# A small binder against metallopeptidase toxin 3, one substitution at a time

The target is metallopeptidase toxin 3 from Aliiruegeria, and the sequence here may be one domain of it. The binder is a 76-residue minibinder.

Target: MMVSQKMKTSYPKLSAWIYDNLAKVPKNKKVFDAFVKYTEQKRGDMRAMLTTCSPTPIVDCRAMENANGEFSGGTDPNRVYIDVGICEKFEKSASDAKDPRMHILLESTLLHEMVHWGDWKDGKDQEYEEGKEFEKEAYGKDINRYW

Starting design: MTEEELNKILDPLFKQMAKNKKNGIVPGDGEKPNEAQKKMHELVKSLSEKDFAKAFKVSQRLRKKYEKKYGVKFIY

Backbone model:
């Protein structure tokens, strides 16, 4: 995974955490099996995307009102976004940066948006809640902010 | 593949990636990966589950080795 220059500059701790922790996802069979299923991409391609420098998608951040993440294939097909409120909390609070609830939120949010990215690559209609279906299969529930 | 065979393949890739990073030769946002990064990507893409687990272990060791040697961090 690549992280945007904005993320590396503004949120260096979060950027390092993302790089290290997405690379571990393929070792989590339940989560990774669901991710491959819902992206409808080849398993080897998804493994390489999460564990190496891949130019697409890039992880970036932006302000959002009522969402943890975003993917908008029609306007930016090469980026997935995390809400800056989450990024700020991770970066500025050591206790939140260590919190398992923050870790699952970040992982689930990024993989959820990458499901939409995978569906967009296949030319599929994204009006369906496949990201939420992924989360239920991977984690047993929708993942929300603990604050 | 054995961990030794994987190390022979991965070591020069991590070395080149660290040298590139130290010299400011890294892809910008939306730019294509350099040659060492492409080779790493294609290798990982082709590995079996068992070989990937070994490659991941070897890669964590090689990452630490070359981050220390060249004073860089592998964050892209």
């Amino acid at each position: 995974m690549m992280v945007s220059q904005k993320m590396k500059t503004s949120y260096p701790k979060l950027s390092a955490w993302i790089y290290d922790n997405l690379a571990k996802v393929p070792k989590n069979k339940k989560v990774f099996d669901a991710f491959v299923k819902y992206t409808e991409q080849k398993r080897g391609d998804m493994r390489a995307m999460l564990t190496t420098c891949s130019p697409t998608p890039i992880v970036d951040c932006r302000a959002m009102e009522n969402a943890n993440g975003e993917f908008s294939g029609g306007t930016d097909p090469n980026r997935v976004y995390i809400d800056v409120g989450i990024c700020e909390k991770f970066e500025k609070s050591a206790s939140d940066a260590k919190d398992p609830r923050m870790h699952i939120l970040l992982e689930s949010t990024l993989l959820h948006e990458m499901v939409h990215w995978g569906d967009w690559k296949d030319g599929k209609d994204q009006e369906y809640e496949e990201g939420k279906e992924f989360e239920k299969e991977a984690y047993g529930k929708d993942i929300n902010r603990y604050w | 593949m054995t961990e030794e065979e994987l190390n022979k393949i991965l070591d020069p890739l991590f070395k080149q990636m660290a040298k590139n990073k130290k010299n400011g030769i890294v892809p910008g946002d939306g730019e294509k990966p350099n040659e060492a990064q492409k080779k790493m990507h294609e290798l990982v893409k082709s590995l079996s589950e068992k070989d990937f687990a070994k490659a991941f272990k070897v890669s964590q060791r090689l990452r630490k080795k070359y981050e220390k040697k060249y004073g860089v961090k592998f964050i892209y």

Every structure and outcome below is computed, not measured: a structure prediction model judged how well each interface holds together, and its verdict stands in for binding. Whether any of these proteins binds in reality is unknown.

In the starting model, the binder lays two helices and some loop against the target. Its second helix runs along the target's Gly44 to Thr52 stretch and reaches the loop that follows, Thr52 to Pro55. Its third helix sets Phe52 and Phe56 against the target around Pro26, Ala23 and Lys27. Charged pairs surround these contacts: binder Asp29 with target Arg79, Glu49 with Arg43 and Arg47, and Arg63 with Asp20. The binder's C-terminal tail lies near target Tyr19 and Lys8.

## The middle of helix 2

The first variant carries H41N. Binder His41 packs on target Ala48 and hydrogen-bonds to Thr52. Tell me whether H41N leaves the binder binding the target better or worse than the starting design.

Prediction: Worse. The starting design remains the current lead. Asn41 keeps the hydrogen bond to Thr52 but loses the packing on Ala48, probably because its side chain is smaller.

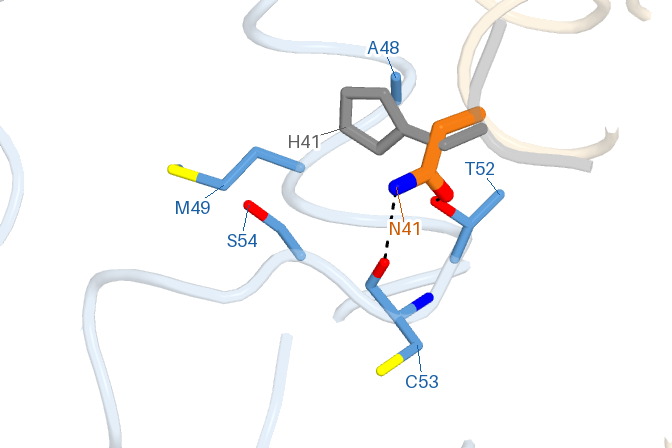
Close-up of H41N, with the old side chain gray, the new one orange and target residues, including Ala48 and Thr52, blue. Dashes in these pictures mark polar contacts in a single prediction; the text follows the consensus of the predictions, so the two can differ.

One position earlier, Met40 packs on target Thr52. The next variant is M40L. Is this substitution harmful or helpful to the complex with the target?

Prediction: Helpful. M40L is carried forward into the current lead. Leu40 packs on the same Thr52, so the contacts don't explain the gain.

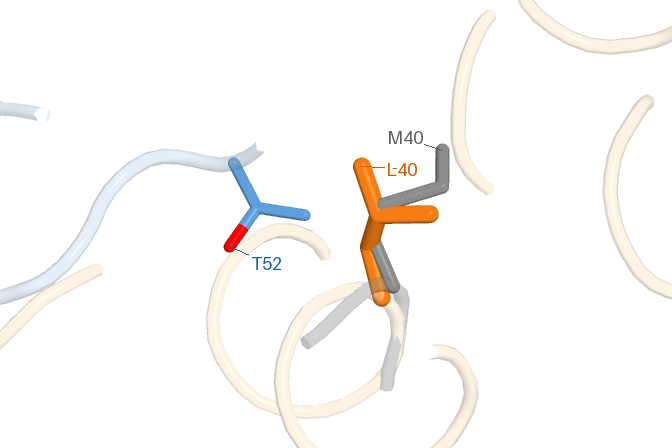
Close-up of M40L beside target Thr52.

## Charged pairs at the rim

This variant has two substitutions, D29E and R63N. Loop residue Asp29 packs on target Ser4 and Arg79, hydrogen-bonds to the backbone of Gln5 and forms a salt bridge with Arg79. On helix 3, Arg63 packs on Tyr19 and pairs with Asp20. I would appreciate it if you could let me know whether D29E and R63N together tend to improve or spoil binding to the target.

Prediction: They tend to spoil it, by a wide margin, and the current lead is unchanged. The model doesn't settle on a placement for the variant, so its contacts can't be read. Asn63 has no charge to offer Asp20, which may contribute, but the pair can't be separated here.

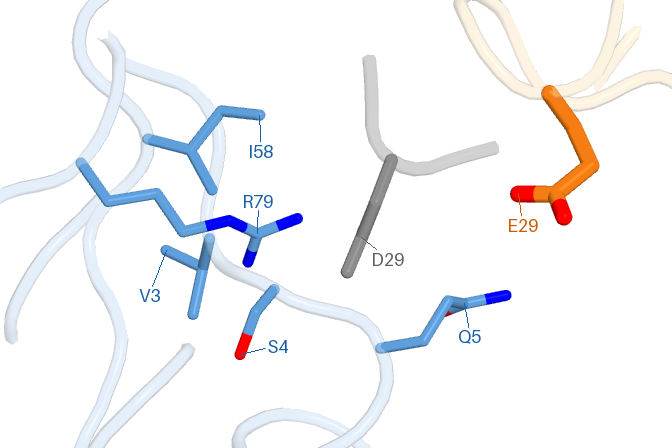
Close-up of D29E, laid onto the earlier design's pose, near target Ser4, Gln5 and Arg79.

Another double variant brings L40F and E49D. Leu40 packs on target Thr52, while Glu49, on helix 3, forms salt bridges with Arg43 and Arg47. Does this pair reduce the binder's affinity for the target?

Prediction: No, it raises it. Both substitutions join the current lead. Phe40 still packs on Thr52; Asp49 keeps both salt bridges and also packs on Arg43. Elsewhere, binder Pro27 now packs on target Met2, and Lys45 on Gly44. These added contacts may help, but nothing here shows which substitution deserves the credit.

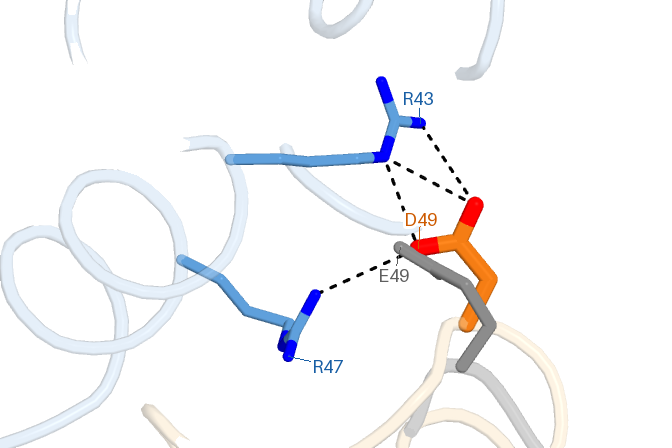
Close-up of E49D with target Arg43 and Arg47.

## Helix 3, helix 2 and the tail

Ser59 sits on helix 3 with no steady contact to the target. Suppose S59Y were present. Would this binder become a poorer binder of the target?

Prediction: Yes, a much poorer one, so Ser59 stays in the current lead. Tyr59 makes no steady target contact either. The losses appear elsewhere: Asp29 gives up its packing on Ser4 and its salt bridge with Arg79, and Val44 its packing on Arg47. A side chain this much larger may disturb the binder itself, though the contacts don't show that directly.

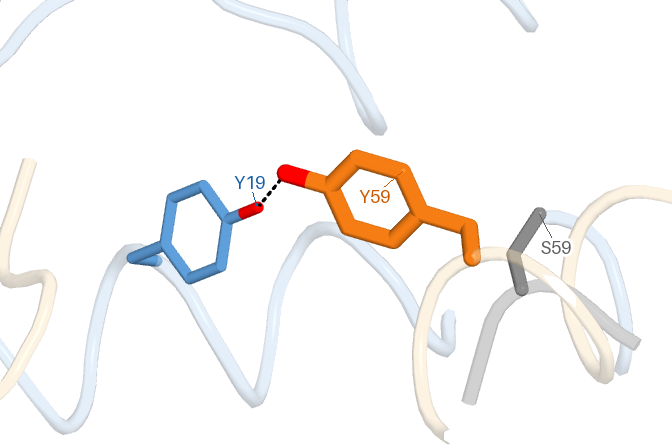
Close-up of S59Y, with target Tyr19 drawn nearby.

Back on helix 2, His41 still packs on target Ala48 and hydrogen-bonds to Thr52. This time the substitution is H41Q. Should I expect it to leave binding to the target intact, or change it?

Prediction: Leave it intact, or very nearly so. With no gain, His41 is kept in the current lead. Gln41 packs on Thr52 but no longer shows the hydrogen bond or the Ala48 contact. Lys45 swaps its contacts with Asp45 for packing on Ala48, which may offset what position 41 gives up.

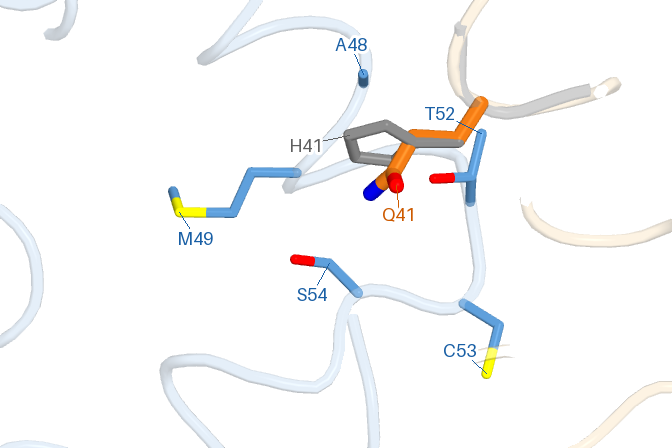
Close-up of H41Q near target Ala48 and Thr52.

Near the C-terminus, Phe74 packs on target Tyr19. The variant is F74K. Tell me whether it leaves the binder binding the target better or worse than the current lead.

Prediction: Worse, and by a lot; the lead keeps Phe74. Lys74 forms a salt bridge with Asp20, but the whole pose shifts. Binder Glu31 takes over contacts with Ser4, Gln5 and Arg79, while Asp29 loses its hold on Ser4 and Gln5, and Pro27 leaves Met2. The likely reason is that a new charge pair doesn't replace an aromatic ring against Tyr19.

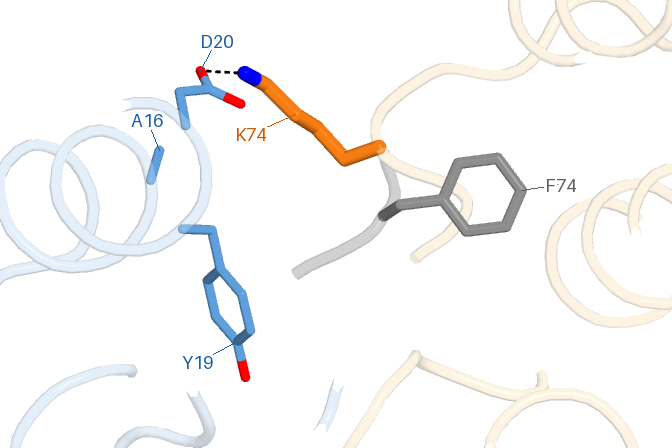
Close-up of F74K near target Tyr19 and Asp20.

## Where helix 2 meets the target's Arg47

Val44 packs on target Arg47, Ala48 and Thr52, and its backbone hydrogen-bonds to Arg47. The next variant has V44E. Is that harmful or helpful to the complex with the target?

Prediction: Harmful, severely so. The current lead keeps its valine. The variant has no reliably predicted placement, so its new contacts are unknown. A plausible cause is the cost of putting a charged side chain where a small, greasy one had been packed.

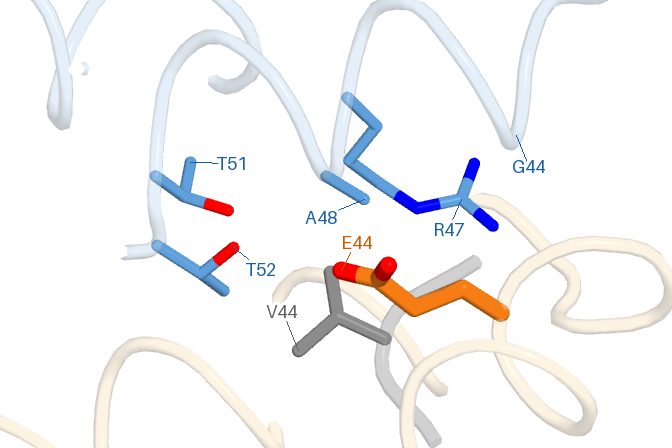
Close-up of V44E, laid onto the earlier design's pose, near target Arg47, Ala48 and Thr52.

Next door, Lys45 packs on target Gly44 and Asp45 and forms a salt bridge with Asp45. The variant is K45A. I would like to know whether this substitution tends to improve or spoil binding to the target.

Prediction: It tends to improve it, and K45A becomes part of the current lead. Ala45 grazes Gly44, Asp45, Arg47 and Ala48 without firm packing. The backbone of Tyr76 gains a hydrogen bond to Lys8, while Arg63 stops packing on Tyr19. The small side chain may simply fit more easily against this helix, but the contacts give no full explanation.

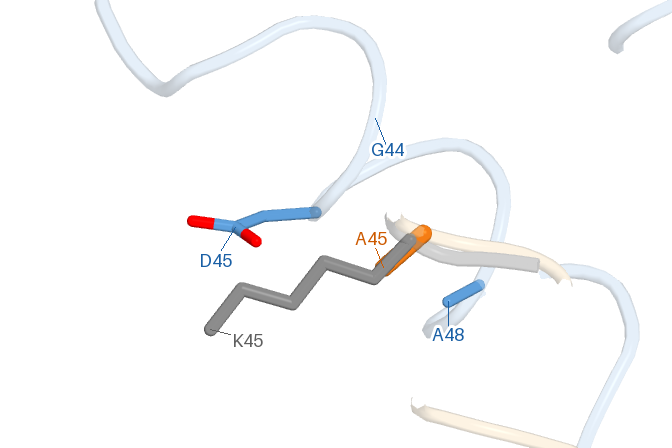
Close-up of K45A beside target Gly44, Asp45 and Ala48.

## The aromatic face and the long loop

On helix 3, Phe56 packs on target Ala23 and Lys27. Does F56N reduce the binder's affinity for the target?

Prediction: Yes, it reduces it heavily. Phe56 remains in the lead. Asn56 only grazes Lys27 and no longer packs on Ala23. Val44 also loses its packing on Arg47, and Tyr76 its hydrogen bond to Lys8. A small polar side chain probably can't replace the greasy surface of the ring.

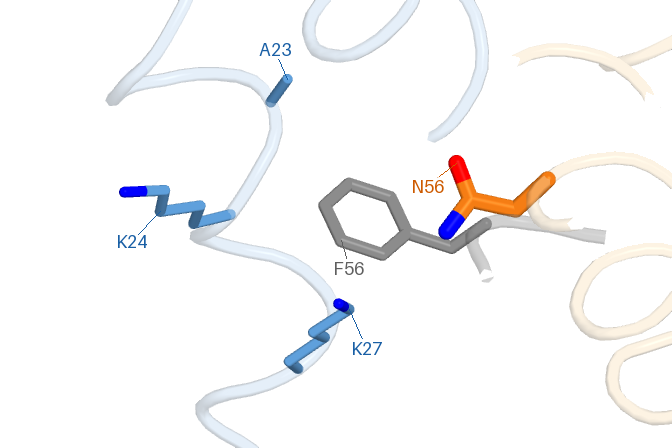
Close-up of F56N near target Ala23 and Lys27.

In the loop before helix 2, Lys32 makes only slight contact with target Pro55. Suppose K32Y were present. Would the result be a poorer binder of the target?

Prediction: Yes, a poorer one, so the lead holds on to Lys32. Tyr32 does pack on Pro55, Pro33 gains packing on Met2 and Cys53, and His41 hydrogen-bonds to the backbone of Cys53. In exchange, Asp29 loses its contacts with Ser4 and Gln5. That loss may outweigh the new packing.

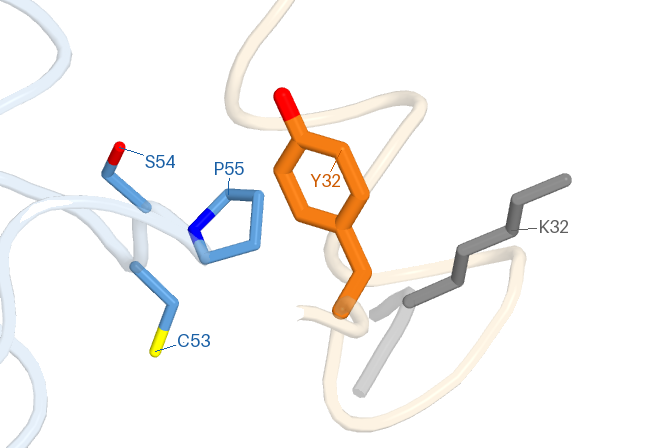
Close-up of K32Y near target Cys53, Ser54 and Pro55.

The next variant combines P27F and A45L. Pro27, in the loop, packs on target Met2; Ala45, on helix 2, lightly touches Gly44, Asp45, Arg47 and Ala48. Should I expect the pair to leave binding to the target intact, or change it?

Prediction: Change it, much for the worse. Neither substitution enters the current lead. The model gives no dependable placement, so the new contacts are unreadable. Both side chains are bulkier than those they replace and may crowd the interface, but which one does the damage is open.

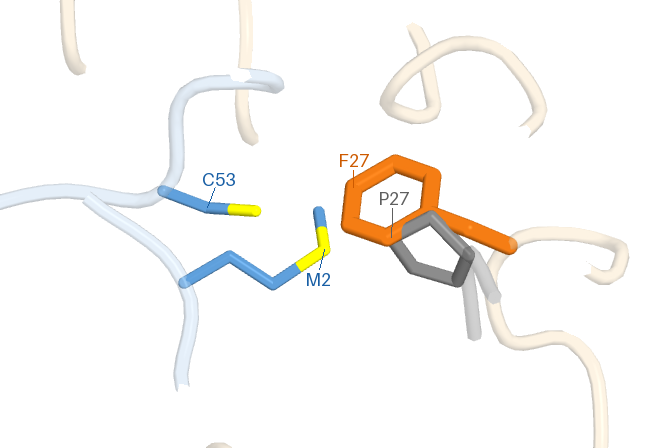
Close-up of P27F, laid onto the earlier design's pose, near target Met2 and Cys53.

## The turn after helix 2

Leu47 lies in the loop between helices 2 and 3, and its backbone hydrogen-bonds to target Arg47. Tell me whether L47A leaves the binder binding the target better or worse than the current lead.

Prediction: Far worse; the lead retains Leu47. Yet Ala47 keeps the same backbone hydrogen bond, Arg63 packs on Tyr19 again, and the backbone of Phe74 gains a hydrogen bond to Tyr19. Only Asp29's packing on Gln5 is lost. The target contacts don't account for so large a drop; the leucine side chain may matter more inside the binder.

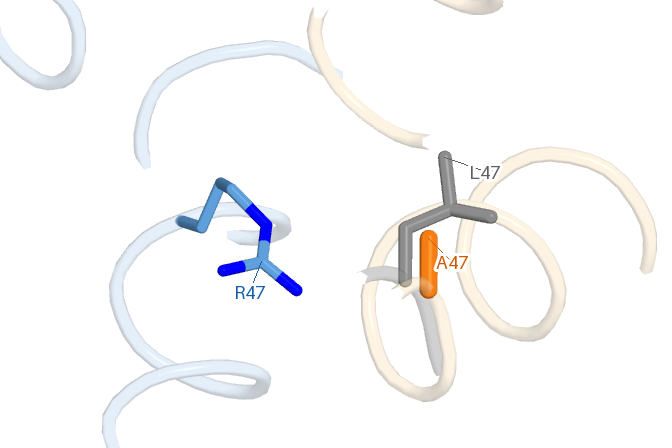
Close-up of L47A beside target Arg47.

Val44 comes up again, still packed on target Arg47, Ala48 and Thr52 with its backbone bonded to Arg47. The variant now is V44L. Is this greasy-for-greasy swap harmful or helpful to the complex with the target?

Prediction: Harmful, again by a large margin, and Val44 stays put. Leu44 packs only on Thr52, and the backbone hydrogen bond to Arg47 is gone. Pro27 leaves Met2, Ile75 leaves Ala16, and Tyr76 loses its hydrogen bond to Lys8. The larger side chain probably doesn't fit the space valine occupies.

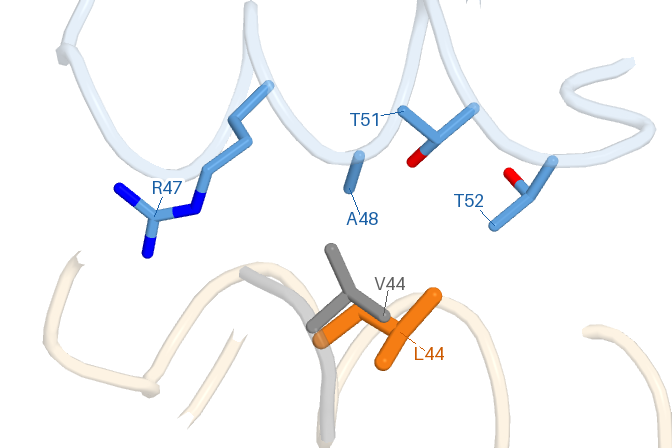
Close-up of V44L near target Arg47, Ala48 and Thr52.

## Along helix 3

Asp49 forms salt bridges with target Arg43 and Arg47. The variant has D49G. Could you let me know whether it tends to improve or spoil binding to the target?

Prediction: It tends to spoil it badly. The lead keeps Asp49. No trustworthy pose emerges, but glycine has no charge with which to answer the two arginines, and that is the likeliest reason.

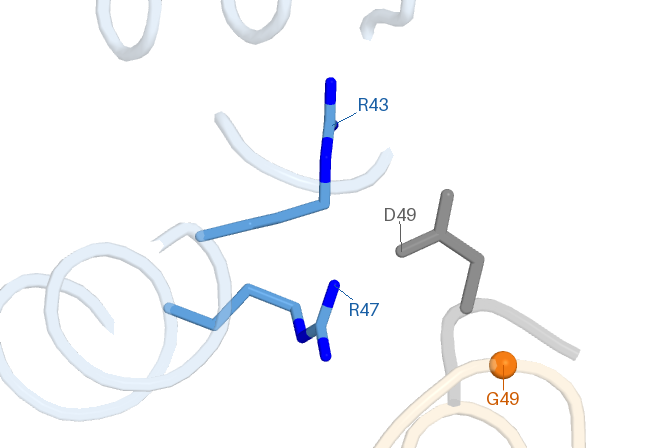
Close-up of D49G with target Arg43 and Arg47.

Farther along the helix, Arg63 forms a salt bridge with target Asp20. Does R63I reduce the binder's affinity for the target?

Prediction: Yes, it reduces it sharply, and Arg63 stays in the lead. Ile63 makes no steady target contact, and Tyr76 loses its backbone hydrogen bond to Lys8. An uncharged side chain can't pair with Asp20, which probably explains much of the fall.

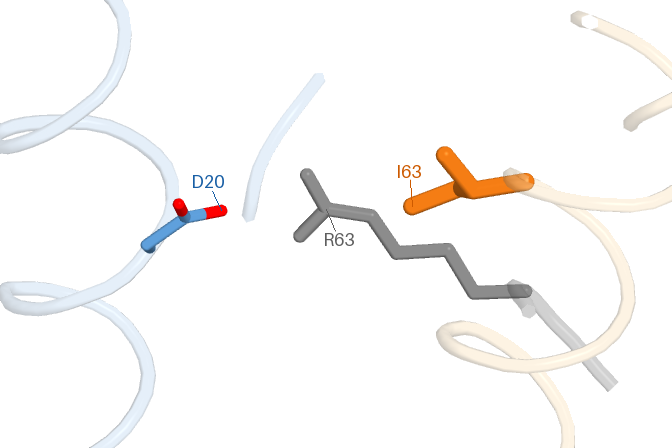
Close-up of R63I near target Asp20.

Phe52 packs on target Pro26, Arg47 and Thr51. Suppose F52L were present. Would this binder become a poorer binder of the target?

Prediction: Yes, a far poorer one. The lead is left with Phe52. The model can't place the variant with confidence, so its contacts remain unknown. Leucine is greasy too, but it is smaller and has no aromatic ring, and may fill this site less well.

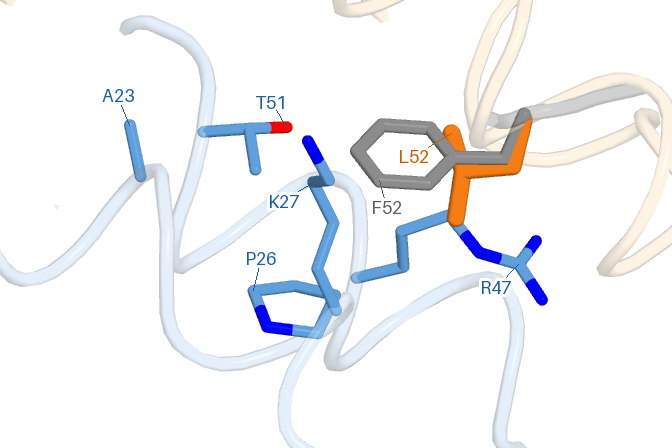
Close-up of F52L, laid onto the earlier design's pose, near target Pro26, Arg47 and Thr51.

## The best design, and what this target wants

The best design overall is the current lead after K45A. It differs from the start by M40F, E49D and K45A, and is predicted to bind far better than the starting design, with a confidently modelled interface.

Final design: MTEEELNKILDPLFKQMAKNKKNGIVPGDGEKPNEAQKKFHELVASLSDKDFAKAFKVSQRLRKKYEKKYGVKFIY

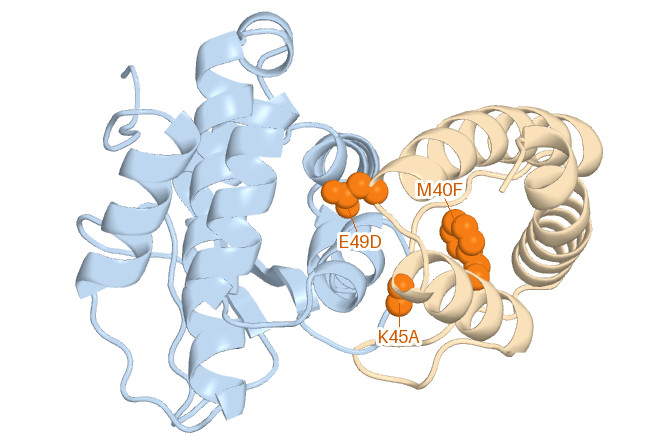
The whole final complex, target pale blue and binder pale orange, with the side chains that differ from the start as orange spheres.

The predictions favor a binder that puts aromatic rings on helix 3 against the target's Ala23, Pro26, Lys27, Arg47 and Thr51. Phe52 and Phe56 do this, and neither leucine at 52 nor asparagine at 56 is an adequate substitute. Phe74 in the tail plays a similar part against Tyr19.

They also favor matched charges. Position 49 wants an acid facing Arg43 and Arg47, and position 63 wants arginine facing Asp20. Asp29 appears useful near Gln5 and Arg79, but its one direct test came together with a change at Arg63, so the case for aspartate over glutamate is unproven.

Helix 2 needs a close fit. Valine suits position 44, where both a charge and a larger greasy side chain are predicted to be costly. Alanine is preferred to lysine at 45, even at the price of a salt bridge. At 40, leucine improves on methionine; phenylalanine looks better still, though it arrived with E49D. At 41, histidine and glutamine look about equal, and asparagine falls short.

What to avoid is judging a residue only by its own contacts with the target. Ser59 and the side chain of Leu47 show no steady target contact, yet changing either is predicted to be very costly. Tyrosine at 32 gains packing on Pro55 and still loses overall. The predictions favor keeping such supporting positions as they are, and putting changes where a better fit leaves the rest of the interface in place.